# An antibody against a periplasmic divalent cation tolerance protein

Let's begin with a tryptophan. It sits on a strand of our target, the periplasmic divalent cation tolerance protein from Alteromonadaceae, in a site it shares with tyrosines, acidic residues and a lysine-bearing helix.

Here is the target: MSSQFCIVLTTCPTKKQAEKIASELVNLKLAACVQISQPISSFYHWEDEIVTDSEMHLVIKTMSNKLEQAYKLTLSMHPYDIPQWIILDNVSSSESYLNWIKSSLK

And our starting antibody Fv: VH: QVQLQESGPGLVKPSETLSLTCTVSGFSVSDHSLHWVRQAPGKGLEWLGVIRFGGDTVYNTPFTSRLTISVDTSKNQFSLKLSSVTAADTAVYYCARQHRYWLYHWGQGTLVTVSS VL: EIVLTQSPDFQSVTPKEKVTITCRASQSDDILLHWYQQKPDQSPKLLIKHRNKLLSGIPSRFSGSGSGTDFTLTINSLEAEDAATYYCQQTWGPYWTFGQGTKLEIK

In silico complex, binder last:
């Protein structure tokens, strides 16, 4: 089965740590592009309270055959206990963008 | 309730292996990053290492050749082994559970003395 | 490797004083800096996460500040129960480091 275009959503607590992860993923050709947001607010329960955190949102553009290695690399550099790793598969793209993704990962 | 409790021998001879176990309740050892931190008498806290979610370990640089951290999911425990100990390894040893990027839940600590 | 140096190592303090403890990091890499309190014969207790975010249940007299390489824990109007050793701690990726500690005693 051929590799398919995937998007991964993850977060990181600071910009510099997010940039380190992004740079390594691109350098090792495990992602074609990693986009890092402005700070976002995250709300969740902790110890019976709703807490808020500020963090960076990362959008990783890659192919399905890179996912396992991309995850392993990201975990090795990630400060979180359980980092977010949401895979969006079955993603449509323009043909030219998909071709660029594929060529970037060769 | 999340609880962690260290156990093991309080006295270890020089050159032998220090072995400690952390028994946890209120969560599964396989679902969290779990740390060992020690404190020599009258001294500060020293991070030893972590066993991360998924089983990968990261050790503080001075300990990479002597330290092993492992989990036993069937007993809901994780452990520390420190080989070739000396008097400098005498300390109170704490286990702790990571939440996000900080340590919130700690064991009460257990003193290990290295003495001949 | 990031080294955290706290100042002072020890301070004798009077109740109701404002107390300031500093922590200097050896590198300016946008580190995740936390503060812990340890009372005698007790486990460490997290006070402040990521520079200035006070945990629930921690008295409002505690505050944190700083950026880059220089971080500060402040106790406004010290109380006797605040006699303890205070540690800064950083996280960079998977690696963790504690400062050497600052001991506060009541005069």

The structures are models, and every effect on binding is predicted from them, not measured. Numbering is sequential along each chain, and residues without a chain label are the target's.

That tryptophan is W46. The heavy-chain CDR3 loop spans it and the P79–D81 loop, while the light chain meets K16 and Q17 on the helix. We compare each design with the incumbent, the best so far.

## Light-chain W92L

Light-chain W92, in CDR3, rests against K16 and Q17. With leucine there, binding should persist about unchanged, so we keep the start. Leucine only grazes Q17, suggesting that the big ring is dispensable here.

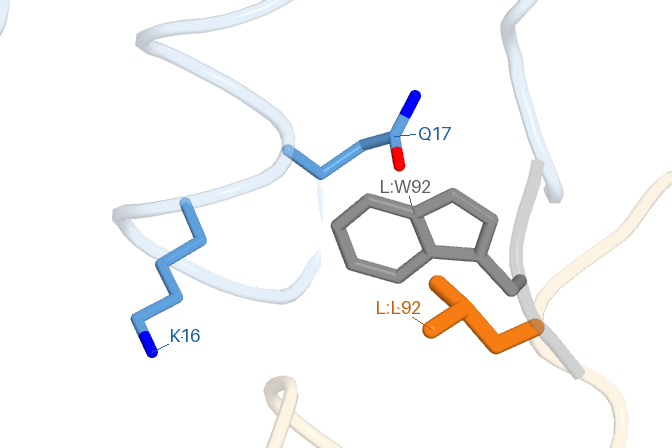
Light-chain W92L, with the old side chain gray, the new one orange, and target K16 and Q17 blue. These views use one predicted model apiece and draw its polar contacts as dashes; the description keeps to bonds found in a majority of the models.

## Heavy-chain H99F

Heavy-chain H99, in CDR3, lies against W46 and hydrogen-bonds to it. Of the incumbent and the phenylalanine variant, the better predicted binder is the variant, which takes over. Phenylalanine touches both Y44 and W46, and heavy-chain W102 now reaches W46 too. Broader aromatic packing probably outweighs the lost hydrogen bond.

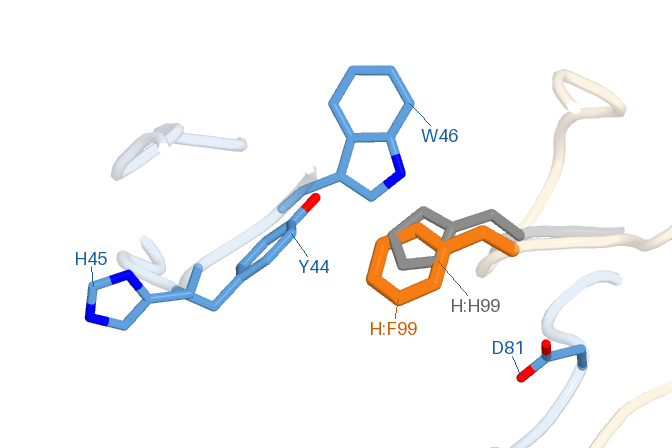
Heavy-chain H99F beside Y44 and W46.

## Heavy-chain Q98V and light-chain L32F

Heavy-chain Q98 hydrogen-bonds to the P79 backbone and touches D81; light-chain L32, in CDR1, nestles against P13, T14 and P79. Substituting valine and phenylalanine, respectively, is expected to weaken binding greatly. No reliable pose emerges, so contacts cannot tell us why.

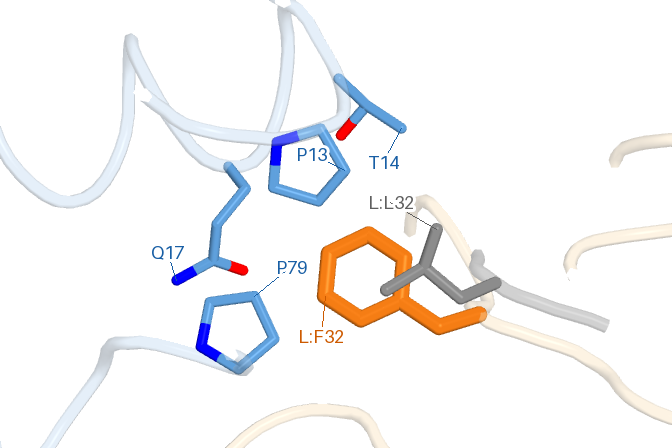
Light-chain L32F beside P13, T14 and P79.

## Heavy-chain Q98D and light-chain W92E

Now acids replace the glutamine at P79 and the tryptophan on the helix. With both applied, binding should weaken sharply. The aspartate sits near D81, where repulsion is plausible, and the glutamate only brushes Q17 and K20. Either could contribute.

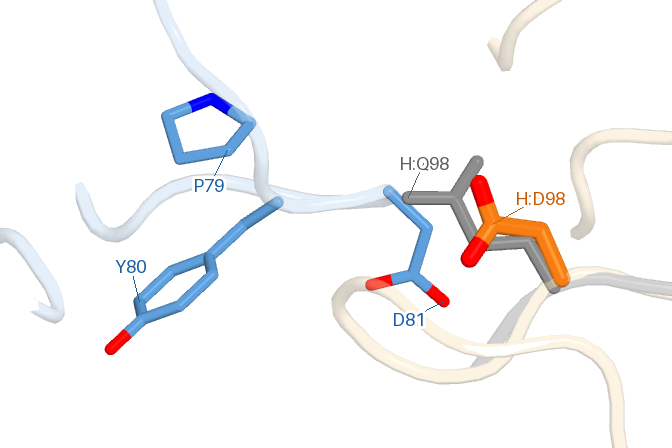
Heavy-chain Q98D beside P79, Y80 and D81.

## Heavy-chain F53H and F99H

Histidines replace heavy-chain F53, which touches D81 and I82 from CDR2, and heavy-chain F99, on Y44 and W46. The better predicted binder is the incumbent. Heavy-chain H53 hydrogen-bonds to the D81 backbone, but heavy-chain H99 gives up Y44. Undoing our earlier gain is the likely cost.

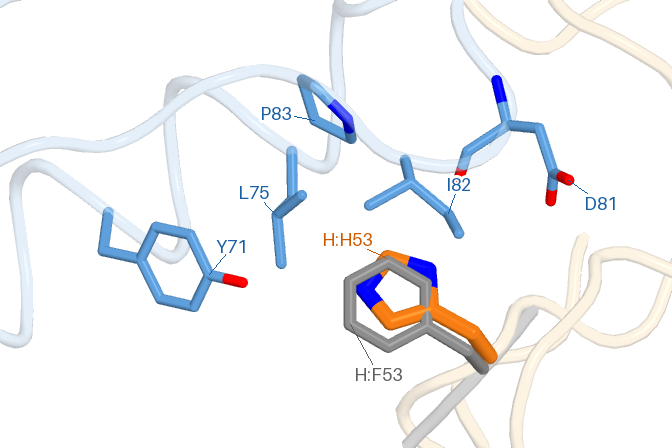
Heavy-chain F53H beside D81 and I82.

## Heavy-chain G54L and Y104A

Heavy-chain G54 has no steady partner, while heavy-chain Y104 lies against W46 and E47. This pair of mutations is expected to improve binding, and both carry forward. Leucine reaches Y71 and L75; alanine keeps only W46. The added hydrophobic contact may help, though neither mutation is tested alone.

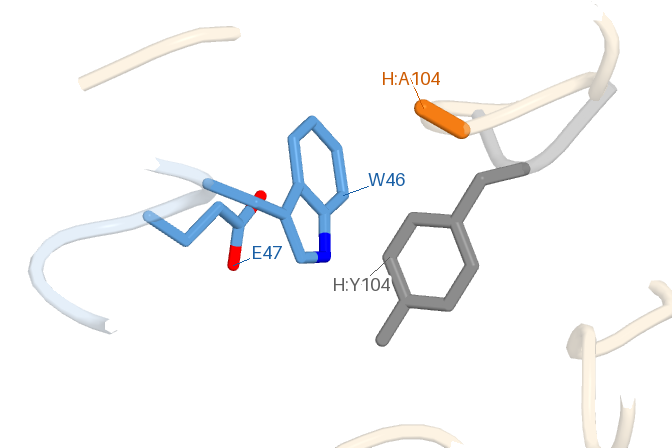
Heavy-chain Y104A beside W46 and E47.

## Heavy-chain R100I

Heavy-chain R100, in CDR3, lies against Y44 and Y80 and forms salt bridges with D53 and E55. When isoleucine replaces it, binding should weaken. The tyrosine packing and a backbone hydrogen bond to D81 survive, which points to the lost salt bridges.

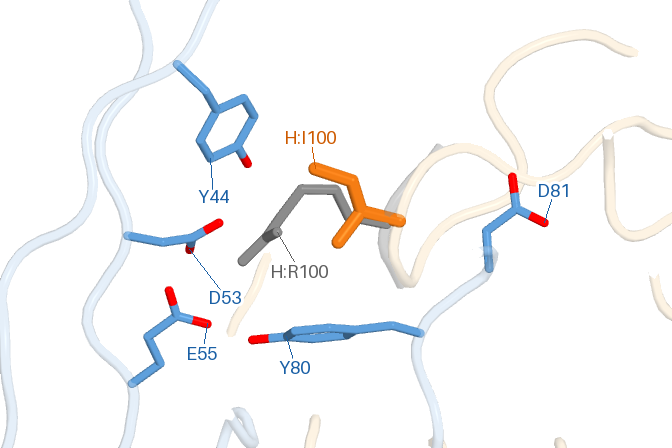
Heavy-chain R100I among Y44, D53, E55 and Y80.

## Light-chain D29V

Light-chain D29, in CDR1, only skims K16. Between the incumbent and the valine variant, the predictions favor the incumbent by far. The variant has no dependable pose. Lost attraction to the lysine might matter, but so faint a contact hardly explains the drop.

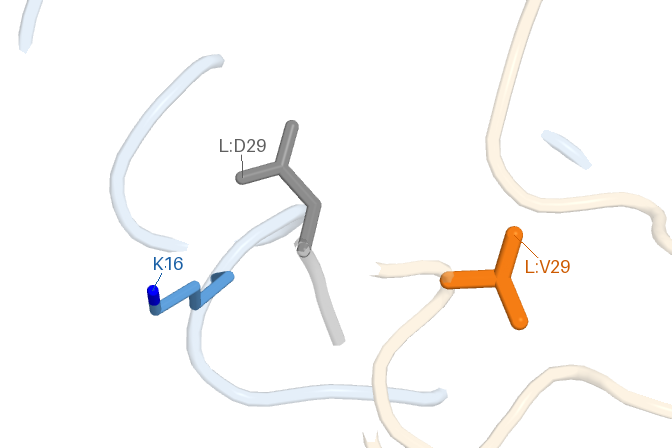
Light-chain D29V near K16, with the variant laid onto the earlier design's pose.

## Light-chain L32W

We return to the leucine against P13, T14 and P79. Tryptophan here is expected to weaken binding greatly. It adds a hydrogen bond to T14, yet light-chain D30 and G93 lose their backbone bonds to T14 and Q17. The bulky ring seems to displace its neighbors.

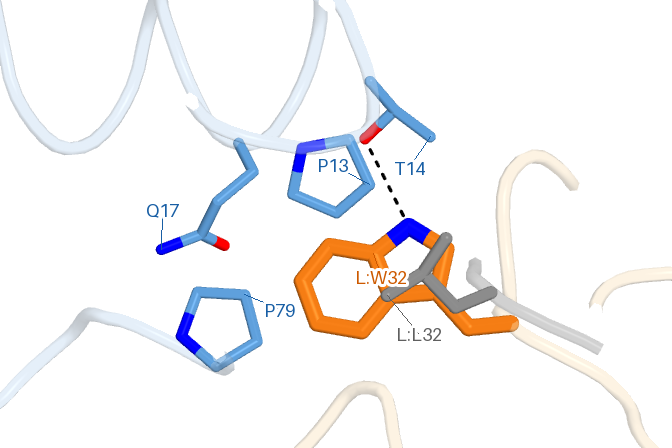
Light-chain L32W among P13, T14, Q17 and P79.

## Heavy-chain A104Y and light-chain T91V

Heavy-chain A104 touches W46; light-chain T91 touches P79 and bonds to Q17 through its backbone. With both mutations, binding should strengthen, giving us a new incumbent. The restored tyrosine regains E47, and heavy-chain Y101 regains P13, while valine scarcely meets P79. Recovered packing may help, but other contacts disappear, and we cannot divide the credit.

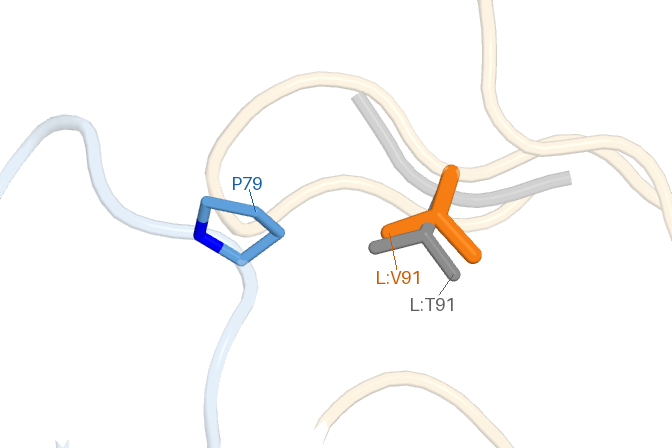
Light-chain T91V beside P79.

## Light-chain I31V and W92K

Light-chain I31 grazes T14, and light-chain W92 now covers K16, Q17 and K20. Against this double mutant, the incumbent is the better predicted binder. Neither new residue holds a steady contact. Lysine may be unwelcome beside two target lysines, although the valine could also matter.

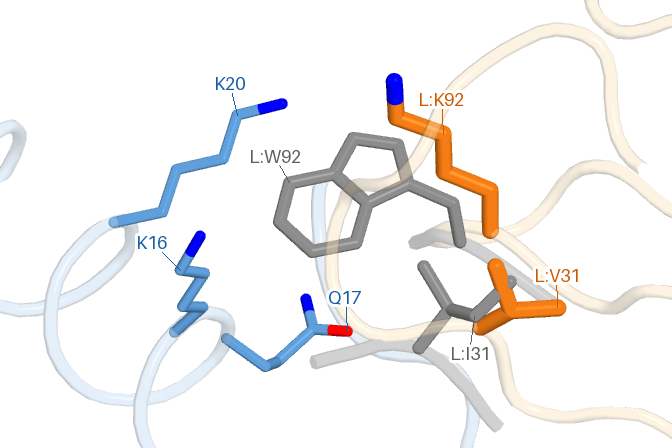
Light-chain W92K and I31V, with K16, Q17 and K20.

## Heavy-chain F99I

Heavy-chain F99 spans Y44 and W46. Changing it to isoleucine is expected to weaken binding. Like histidine, isoleucine contacts only W46, and heavy-chain W102 slips off that tryptophan. Hydrophobicity alone seems insufficient without the phenyl ring's reach.

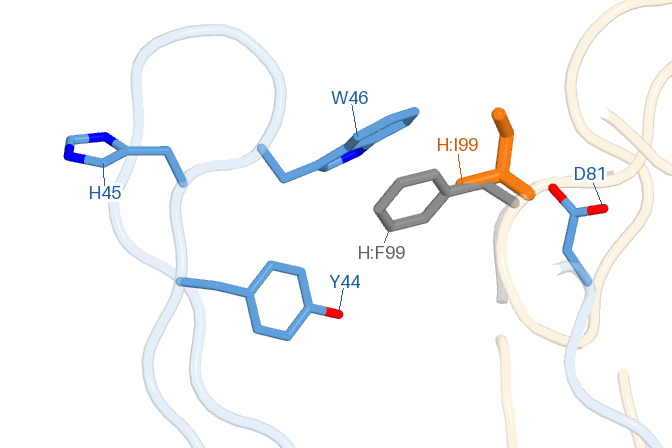
Heavy-chain F99I beside Y44 and W46.

## Heavy-chain F99H and light-chain K49F

The same phenylalanine becomes histidine, while light-chain K49, a framework residue now without a steady partner, becomes phenylalanine. Together, they should loosen binding. Light-chain F49 merely brushes V51 and D53, apparently too little to offset losing Y44 again.

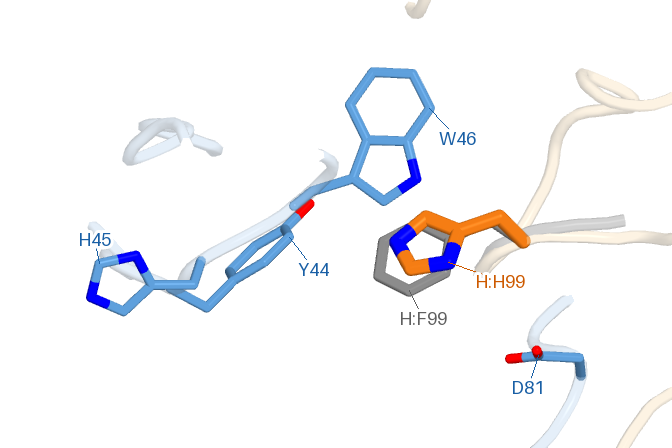
Heavy-chain F99H beside Y44 and W46.

## Heavy-chain R100K and light-chain D29V

Lysine replaces the arginine bridging D53 and E55, and valine replaces the aspartate now resting on K16. Of the two designs, the incumbent is predicted to bind far better. The variant cannot be placed confidently, as with light-chain D29V alone, so that mutation may suffice to explain it.

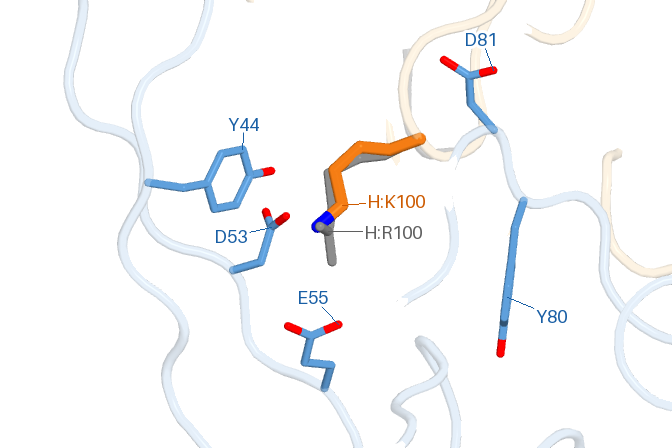
Heavy-chain R100K near D53 and E55.

## Light-chain S56I

Light-chain S56, in CDR2, hydrogen-bonds to E49. Isoleucine is expected to leave binding about as it is, so serine stays. The new side chain leans on E49, perhaps an even trade of hydrogen bonding for packing.

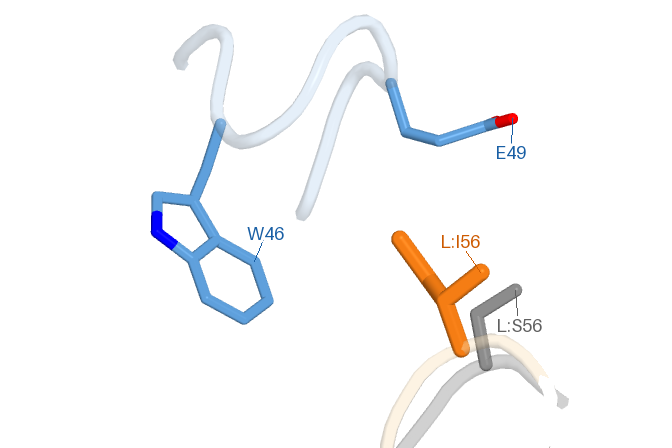
Light-chain S56I near W46 and E49.

## Light-chain D29S and V91D

Light-chain D29 rests on K16, and light-chain V91 skims P79. When they become serine and aspartate, binding should weaken. Both newcomers make only glancing contact, and backbone bonds to T14 and Q17 vanish, suggesting that the pair unsettles the light-chain loops.

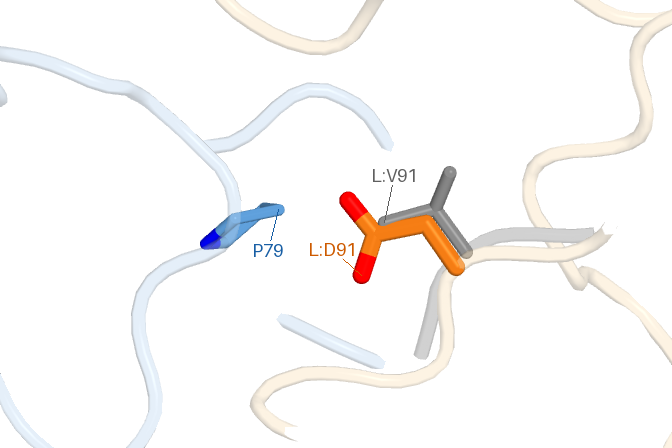
Light-chain V91D beside P79.

## Heavy-chain R100K and light-chain G93D

Besides its salt bridges, heavy-chain R100 hydrogen-bonds to Y44 and Y80; light-chain G93 bonds to Q17 through its backbone. These mutations are expected to weaken binding greatly. Lysine keeps both bridges and aspartate adds one to K20, but those three hydrogen bonds go. Charge pairing apparently cannot replace them, though either mutation could be responsible.

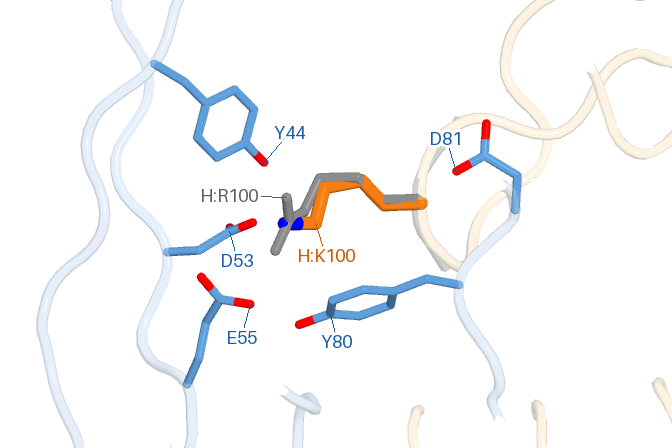
Heavy-chain R100K among Y44, D53, E55 and Y80.

## Heavy-chain H99F and G54L with light-chain T91V

Our best design overall carries these three mutations, with heavy-chain Y104 restored. It is predicted to bind far better than the start, through a confidently modelled interface.

Here is its sequence: VH: QVQLQESGPGLVKPSETLSLTCTVSGFSVSDHSLHWVRQAPGKGLEWLGVIRFLGDTVYNTPFTSRLTISVDTSKNQFSLKLSSVTAADTAVYYCARQFRYWLYHWGQGTLVTVSS VL: EIVLTQSPDFQSVTPKEKVTITCRASQSDDILLHWYQQKPDQSPKLLIKHRNKLLSGIPSRFSGSGSGTDFTLTINSLEAEDAATYYCQQVWGPYWTFGQGTKLEIK

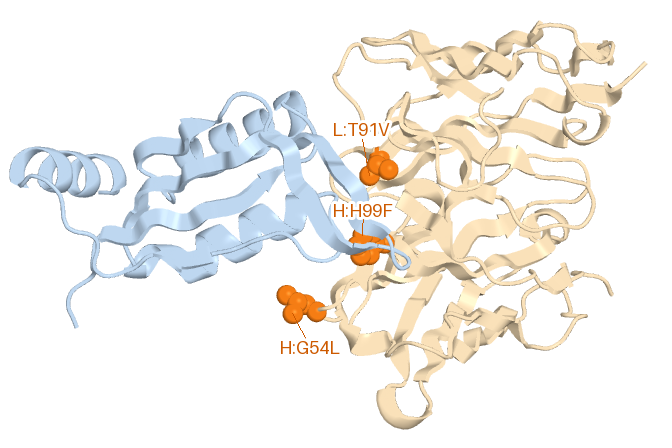
The whole complex, target pale blue and binder pale orange, with side chains that differ from the start as orange spheres.

So what does this target want? In heavy-chain CDR3, the predictions favor phenylalanine at 99 across Y44 and W46, and arginine at 100 to engage both acids and both tyrosines. They appear to prefer a neutral glutamine at heavy-chain 98, beside D81. Heavy-chain L54, heavy-chain Y104 and light-chain V91 have support only from paired mutations, and that leucine ends without a steady contact.

On the light chain, the predictions favor aspartate at 29 near K16, a modest-sized leucine at 32, and intact backbone bonds to T14 and Q17. Light-chain 56 tolerates isoleucine, and light-chain 92 tolerates leucine. They argue against bulk at light-chain 32, against swapping heavy-chain R100 or light-chain D29 for hydrophobic residues and, more tentatively, against placing like charges beside D81 or the helix's lysines.